Mutating a minibinder against a Streptomyces carrier domain

The site on this carrier domain-containing protein from Streptomyces posed a problem of mixed chemistry: its helices displayed greasy side chains among small polar ones, with charged residues in the adjoining loops. A partner had to cover the nonpolar surface without leaving polar groups unsatisfied. All structures and outcomes below are model predictions, and none was tested by experiment.

Target sequence: MSETAQNTEDLVLEQFRTYSGNGGMTATDDFFTAGGDSFTAVHASTAISALTGLDLAPSLLFAHRTARALAARIDDALPPGGTTEGTG

Starting binder: SNYVEENYLYVVGIKFKKDNKIYIALGVFNPKKPYASVLILEEGNKIAKVYDLPPGSVKTIEDALKEAKKYIKEFAGEDVEIIEIKKKAKKVN

The predicted pose of the binder on its target:
């Protein structure tokens, strides 16, 4: 049994890398410049929603285009003390 | 055996031109999720406009295309040139 300290940014970056096709992109790289497009952005958003358990509007990724920015927006939507019940 | 319902994420993209500018109307419809939207994207995938729809408003790829075209007209009027249409249905859990 291990505690995983995976933060939202790491989760989002993993999905950005997968759906942009750019395994070398960083958390500050723009998804669309890194190789993503509008269709893959939708699929990345859907995957992130499934993994976080949050129903993220598809527009959020287009407005928060780096993994760091999107993760910050996601974290800002979470209540303070609500994360321990969502940790698997 | 247990079968997952046929539930599809419908994504449609309509590239269109208005006044020498290129846009994409991107429709995103998941009948199992509480969101449905048409996003108007301009150069660089920047959002020009978002149109939110009630969840469950679109249940087929044909309805998705119809909704995207409706919001092109709302956004840019009738004098647009449709350049390309892409559509995809992806099974979701």
């Amino acid at each position: 049994m291990s505690e995983t300290a995976q933060n939202t940014e790491d989760l989002v970056l993993e999905q950005f890398r997968t759906y942009s096709g750019n395994g070398g992109m960083t958390a500050t790289d723009d998804f669309f410049t890194a190789g993503g497009d509008s269709f893959t952005a939708v699929h990345a958003s859907t995957a992130i929603s499934a993994l976080t358990g949050l129903d993220l509007a598809p527009s959020l990724l287009f407005a928060h285009r780096t993994a760091r920015a999107l993760a910050a927006r996601i974290d800002d939507a979470l209540p303070p003390g609500g994360t321990t019940e969502g940790t698997g | 055996s247990n079968y997952v319902e046929e539930n599809y994420l419908y994504v449609v993209g309509i590239k269109f031109k208005k006044d020498n500018k290129i846009y994409i109307a991107l429709g995103v419809f998941n009948p199992k999720k509480p969101y449905a939207s048409v996003l108007i994207l301009e150069e660089g995938n920047k959002i020009a406009k978002v149109y939110d729809l009630p969840p469950g408003s679109v249940k087929t790829i044909e309805d998705a295309l119809k909704e995207a075209k409706k919001y092109i007209k709302e956004f840019a009027g009738e004098d647009v040139e449709i350049i390309e249409i892409k559509k995809k249905a992806k099974k979701v859990n």

The 93-residue binder laid its strands against the target's helices, with Val11, Leu26, Val28, Leu39, Leu41 and Ile47 together covering target Phe39, Val42, Pro58 and Phe62. A script chose the mutations, all in the binder, and each mutant was built on and compared with the baseline, the best design up to then.

1. The binder with V11I/N30Y was predicted to be a stronger hit than the starting design. On strand 1, Ile11 covered target Phe39 and Val42 as valine had. Loop residue Asn30 had made no lasting contact, whereas Tyr30 hydrogen-bonded to target Thr46 and packed against Thr46 and Pro58. A ring carrying a hydroxyl plausibly suited this half-polar patch, although neither mutation was tried alone. Both entered the baseline.

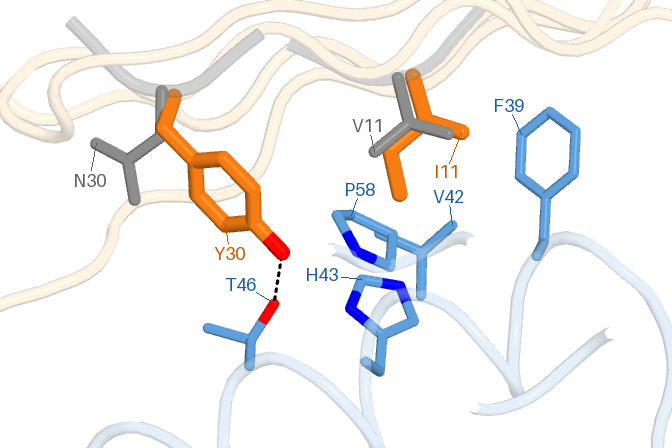
V11I/N30Y near target Phe39, Val42, Thr46 and Pro58, with old side chains gray, new ones orange and target residues blue. Each close-up shows one of several predicted models, with close polar atoms joined by dashes; the discussion ignores those that don't recur across predictions.

2. The model suggested that L26T/L39I left affinity far lower than before. Leu26, on strand 2, had spanned target Ser38, Phe39, Val42 and Phe62; the shorter threonine hydrogen-bonded to Ser38 but packed only against Val42. On strand 3, Ile39 kept target Ser59 and Phe62 and added Pro58. Lost coverage of two aromatic rings was the likelier cost, and the baseline stood.

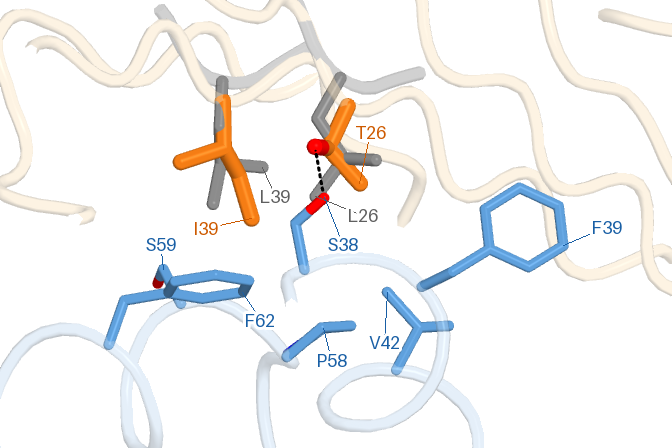
L26T/L39I with target Ser38, Phe39, Val42, Pro58, Ser59 and Phe62.

3. The predicted affinity of N45L/K88E, set against the baseline, came out ahead. On strand 4, Leu45 retained the backbone hydrogen bond to target Arg65 and lay against Phe32 and Asp37, offering a greasier neighbor to Phe32 than asparagine had. On strand 5, Lys88 had merely rested against target His43; Glu88 hydrogen-bonded to it and packed against Phe39. Either could have helped, and both were carried forward.

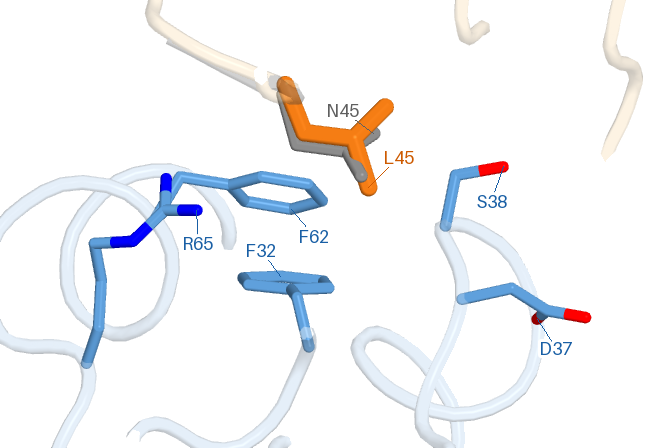
N45L with target Phe32, Asp37, Phe62 and Arg65.

4. L45G/K86T was expected to bind much more weakly than the baseline. Gly45 lost the packing on target Phe32 and Asp37 and the backbone bond to Arg65, while Thr86, on strand 5, still met target Phe39. Removing the leucine side chain probably both uncovered the target and loosened the binder's backbone. The mutant was dropped.

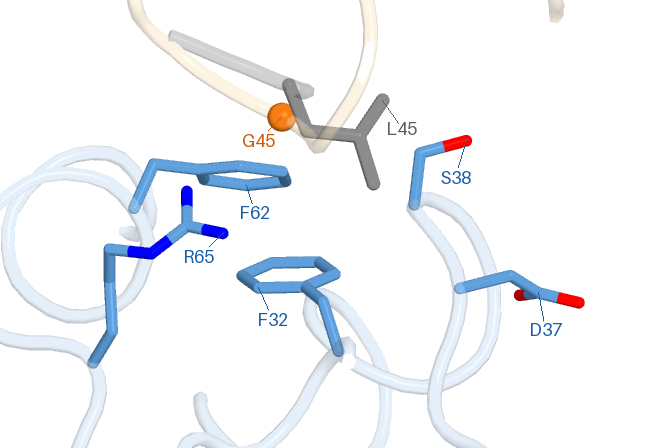
L45G with target Phe32, Asp37, Phe62 and Arg65.

5. The binder with I22E/K33R/A36S/D52E was a stronger predicted hit and became the baseline. Like lysine, loop residue Arg33 hydrogen-bonded to target Ser49 and lay against Asp55, but it also formed a salt bridge with Asp55 and bonded to the Leu56 backbone. Its guanidinium group, able to serve several acceptors at once, was a plausible cause. The other three positions stayed off the interface, though indirect effects remained possible.

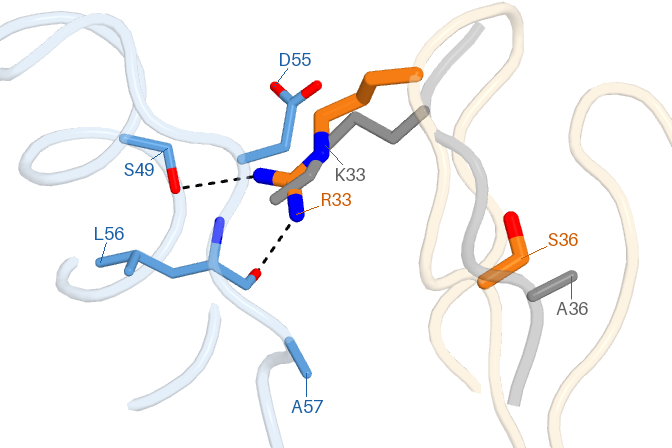
K33R/A36S with target Ser49, Asp55, Leu56 and Ala57.

6. According to the model, G13Q/L39F lowered affinity. Gln13, replacing a strand 1 glycine that only grazed target Phe39, packed against that ring and hydrogen-bonded to Ser38, but binder Leu26 lost its hold on the ring. The binder's new phenylalanine added target Pro58 to Ser59 and Phe62. The extra bulk may have disturbed the existing fit, and neither mutation was kept.

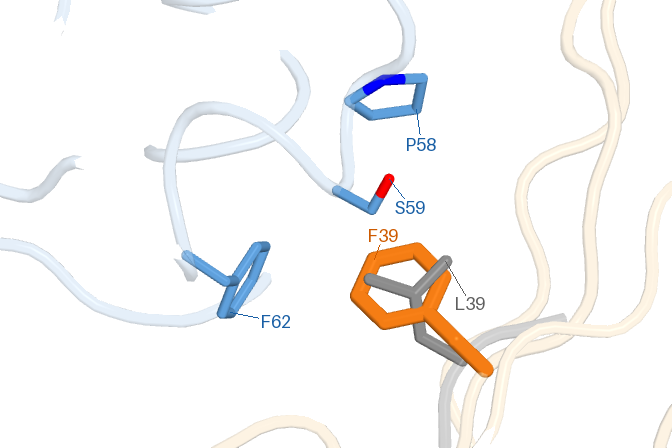
L39F with target Pro58, Ser59 and Phe62.

7. In computed affinity, Y35M/K87D came out even with the baseline, which was retained. Loop residue Met35 covered target Asp55 and Ala57 as tyrosine had, and added Leu56. Position 87 only brushed target Phe39 with either charge. Position 35 apparently did not require a ring.

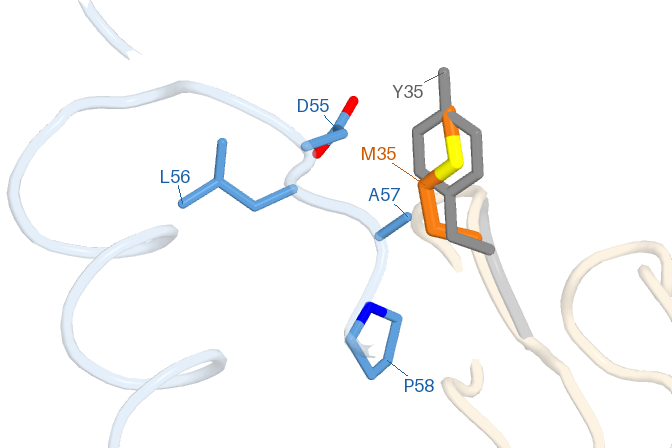
Y35M with target Asp55, Leu56, Ala57 and Pro58.

8. G13F/R33Y/Y35R/E88N was predicted to bind more weakly than the baseline. Tyr33 kept none of arginine's contacts, and Asn88 lost the hydrogen bond to target His43. Arg35 took over a salt bridge with target Asp55, and Phe13 reached target Ser38 and Phe39, but binder Leu26 again lost Phe39. The gains seemingly failed to repay the losses, and the mutant was discarded.

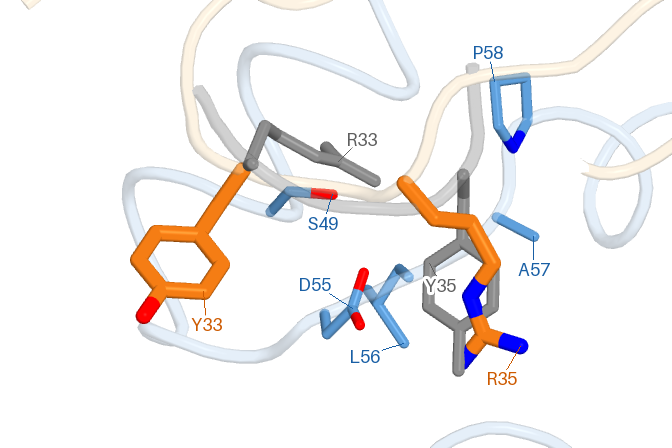
R33Y/Y35R with target Ser49, Asp55, Leu56 and Ala57.

9. The binder with P34R/L39Y was a weaker predicted hit and was set aside. Loop residue Pro34 had rested on target Asp55, which Arg34 scarcely reached, and binder Arg33 lost its bonds to target Ser49 and Leu56. Proline's rigidity may have positioned that neighbor. Tyr39 exchanged target Phe62 for Pro58, while binder Val28 lost Pro58.

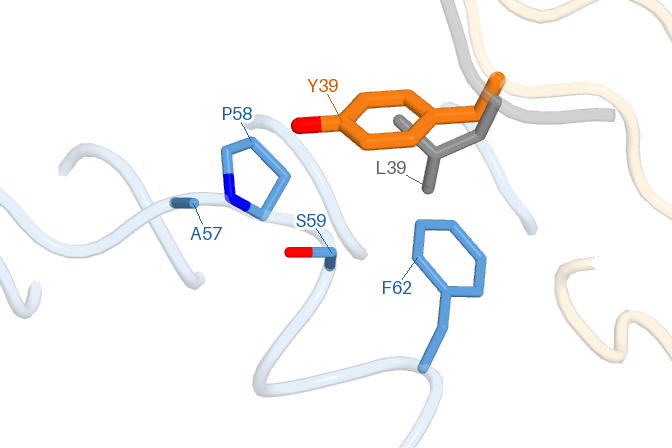
L39Y with target Pro58, Ser59 and Phe62.

10. The model put the affinity of L39Y/I47A lower than the baseline's. Tyr39 hydrogen-bonded to the target Ser59 backbone but again traded Phe62 for Pro58. On strand 4, Ala47 was too short to reach target Ser59 and Phe62 as isoleucine had, and binder Leu45 lost its bond to target Arg65. One new hydrogen bond presumably could not offset uncovering Phe62, and the baseline stayed.

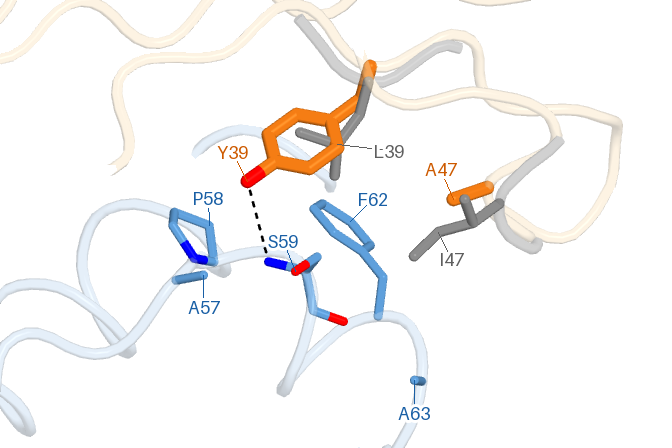
L39Y/I47A with target Pro58, Ser59, Phe62 and Ala63.

11. The predicted affinity of Y35I/L45I/K86L/K90E came out behind, and it was not adopted. Leu45 had by now settled against target Phe32 and Phe62; Ile45 kept Phe32 but lost Phe62 and the backbone bond to Arg65, perhaps because it branches close to the backbone. Ile35 added target Leu56, yet binder Arg33 swapped its bonds to target Ser49 and Leu56 for one to Leu54. Contacts at positions 86 and 90 were unchanged.

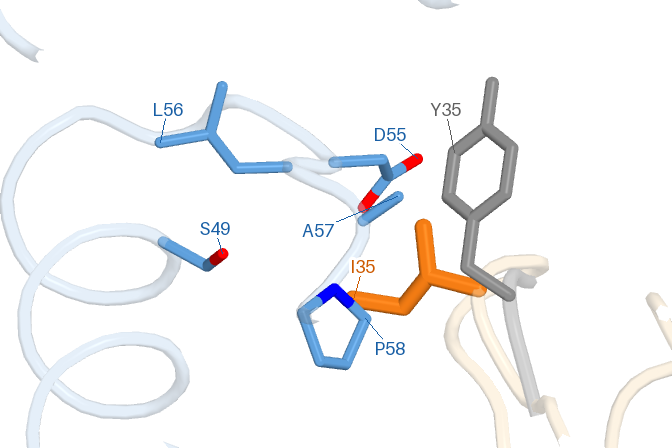
Y35I with target Ser49, Asp55, Leu56 and Ala57.

12. G13M/L39I/L45I/K86R was expected to show weaker binding than the baseline. Ile39 and Ile45 both lost target Phe62, and binder positions 44 and 45 lost their backbone bonds to target Arg65. Met13 packed against target Phe39, which binder Leu26 once more relinquished. A new salt bridge from Arg86 to target Asp37 apparently did not compensate, so the mutant was dropped.

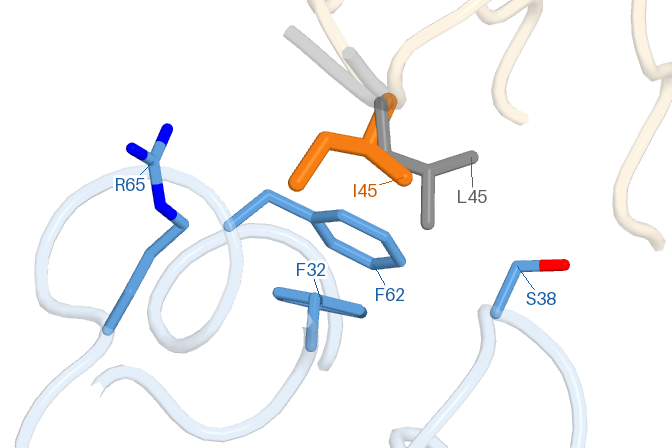
L45I with target Phe32, Ser38, Phe62 and Arg65.

13. The binder with L26Q/L45M was a comparable predicted hit and did not replace the baseline. Both positions lost target Phe62. However, Gln26 still packed against target Ser38, Phe39 and Val42, and hydrogen-bonded to Ser38 and the Phe39 backbone. Met45 kept target Phe32 and the Arg65 bond, adding Asp37 and Ser38. Long, flexible side chains seemed able to recover what they gave up.

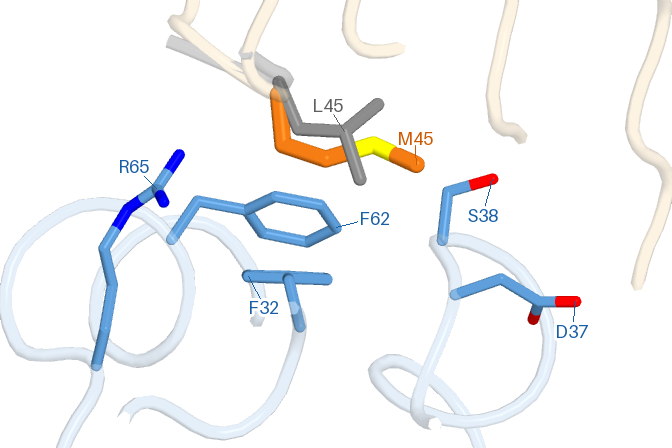
L45M with target Phe32, Asp37, Ser38, Phe62 and Arg65.

14. The model suggested that L9I/V28T/R33L/E88S left affinity far lower than before. Leu33 could only pack against target Asp55, and Ser88 lost the hydrogen bond to target His43. Thr28, on strand 2, lost target Pro58, as did binder Tyr30, which also lost its bond to Thr46. Ile9 gained target His43 and Thr46, but the many simultaneous losses probably dominated. The mutant was discarded.

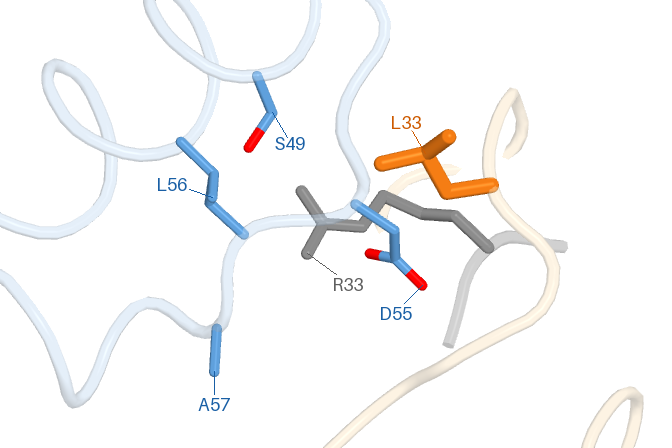
R33L with target Ser49, Asp55, Leu56 and Ala57.

15. For R33K/Y35W/L45N/K87T, computed affinity came out behind, leaving the baseline in place. Lys33 retained only packing against target Asp55, and Trp35 held target Ala57 but not Asp55. Asn45 made the same contacts as leucine, though with a more polar side chain, and Thr87 remained marginal. The weakened grip around target Asp55 was the clearest change.

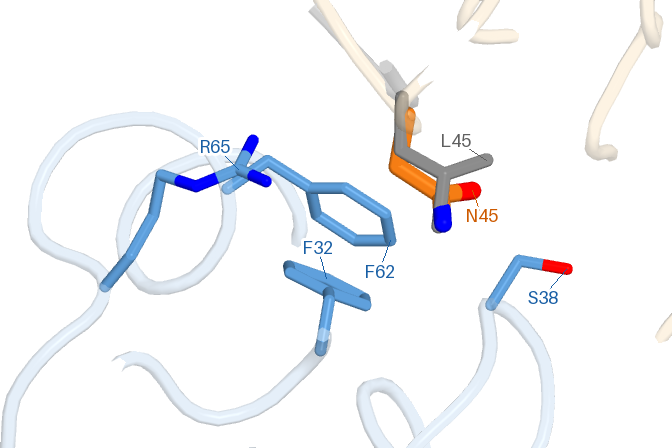
L45N with target Phe32, Ser38, Phe62 and Arg65.

16. V28M/R33K was predicted to bind less tightly than the baseline and was not kept. Met28 covered target Val42 and Pro58 as valine had. Lys33 held the salt bridge to target Asp55 but not the bonds to Ser49 and Leu56, and binder Tyr35 slipped off Asp55. This suggested that arginine supplied more than a positive charge.

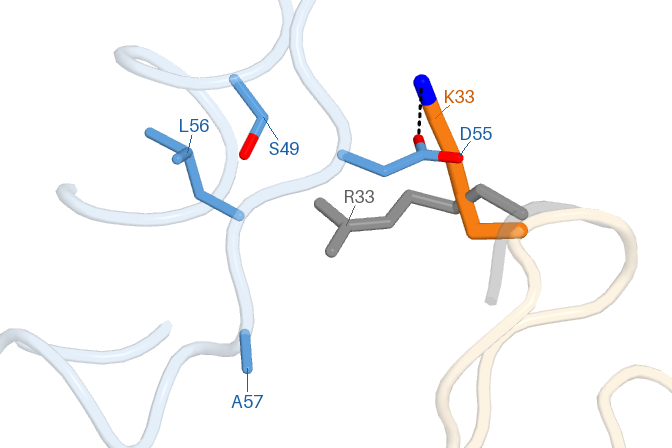
R33K with target Ser49, Asp55, Leu56 and Ala57.

17. The binder with I11L/S37E was a comparable predicted hit, so the baseline stood. Leu11 kept target Phe39 and Val42 but lost His43, which Ile11 had come to touch. On strand 3, Ser37 had hardly reached target Pro58; Glu37 packed against it and hydrogen-bonded to both the side chain and backbone of target Ser59. Gain and loss may have cancelled.

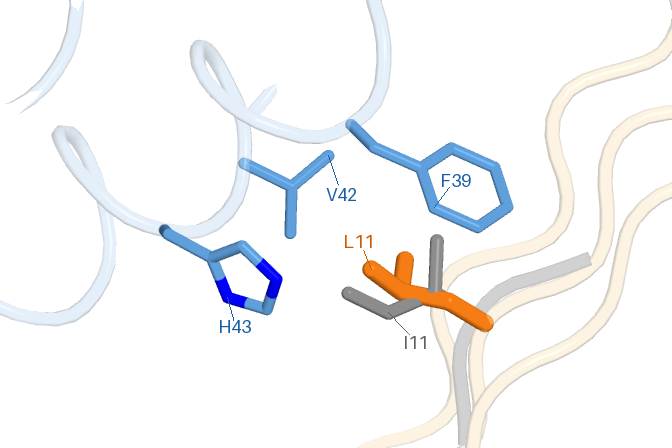
I11L with target Phe39, Val42 and His43.

18. In the model, V28S/Y30F left affinity about where it was, and the baseline was retained. Ser28 kept target Val42 but lost Pro58, while Phe30 kept Pro58 but lost all contact with Thr46. The contacts did not explain why these losses cost so little.

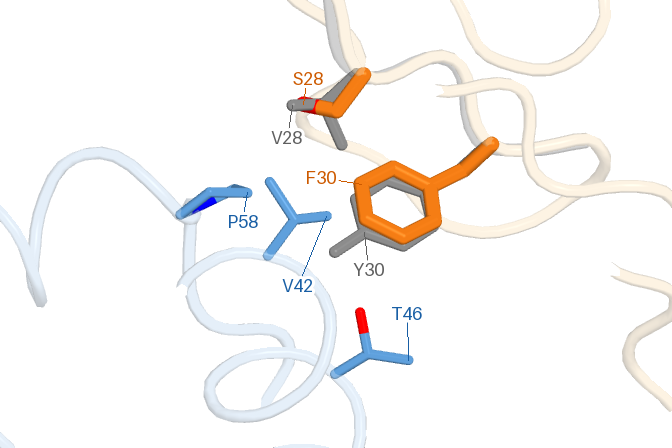
V28S/Y30F with target Val42, Thr46 and Pro58.

The best design overall was mutant 5, carrying V11I/I22E/N30Y/K33R/A36S/N45L/D52E/K88E. It was predicted to bind far more strongly than the starting design, with a confidently modelled interface.

Final binder: SNYVEENYLYIVGIKFKKDNKEYIALGVFYPKRPYSSVLILEEGLKIAKVYELPPGSVKTIEDALKEAKKYIKEFAGEDVEIIEIKKEAKKVN

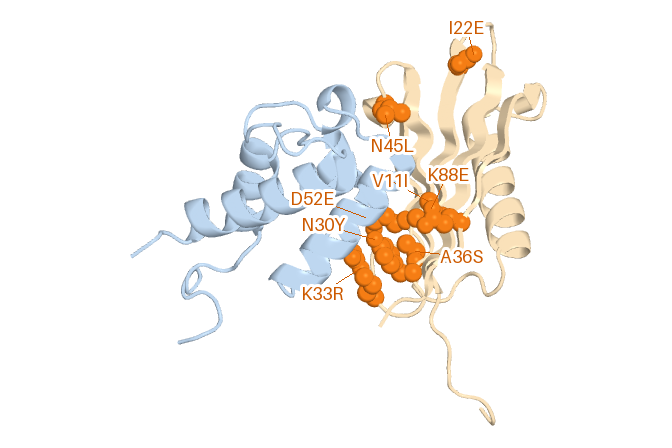
The whole final complex, with the target pale blue, the binder pale orange and side chains that differ from the start as orange spheres.

Because mutations always came in groups, each position's preference was an inference. The predictions favored a largely aliphatic face over target Phe39, Val42, Pro58 and Phe62, formed by binder Ile11, Leu26, Val28, Leu39, Leu41 and Ile47. Binder position 45 did best with leucine or methionine, covering target Phe32 while bonding through its backbone to Arg65. At the rim, they favored binder Arg33, beside Pro34, for target Ser49, Asp55 and Leu56, and binder Glu88 for target His43. A ring at binder position 30 covered target Pro58, with its hydroxyl apparently optional, and Gln26, Ser28, Leu11 and Met35 were each tolerated in one binder.

The predictions disfavored replacing binder Arg33, even with lysine, and putting isoleucine or an aromatic residue in place of Leu39. They also argued against a side chain at binder Gly13, which consistently came with Leu26 leaving target Phe39, against glycine or isoleucine at binder position 45, and against shortening the binder to Thr26 or Ala47 over the target's aromatic rings.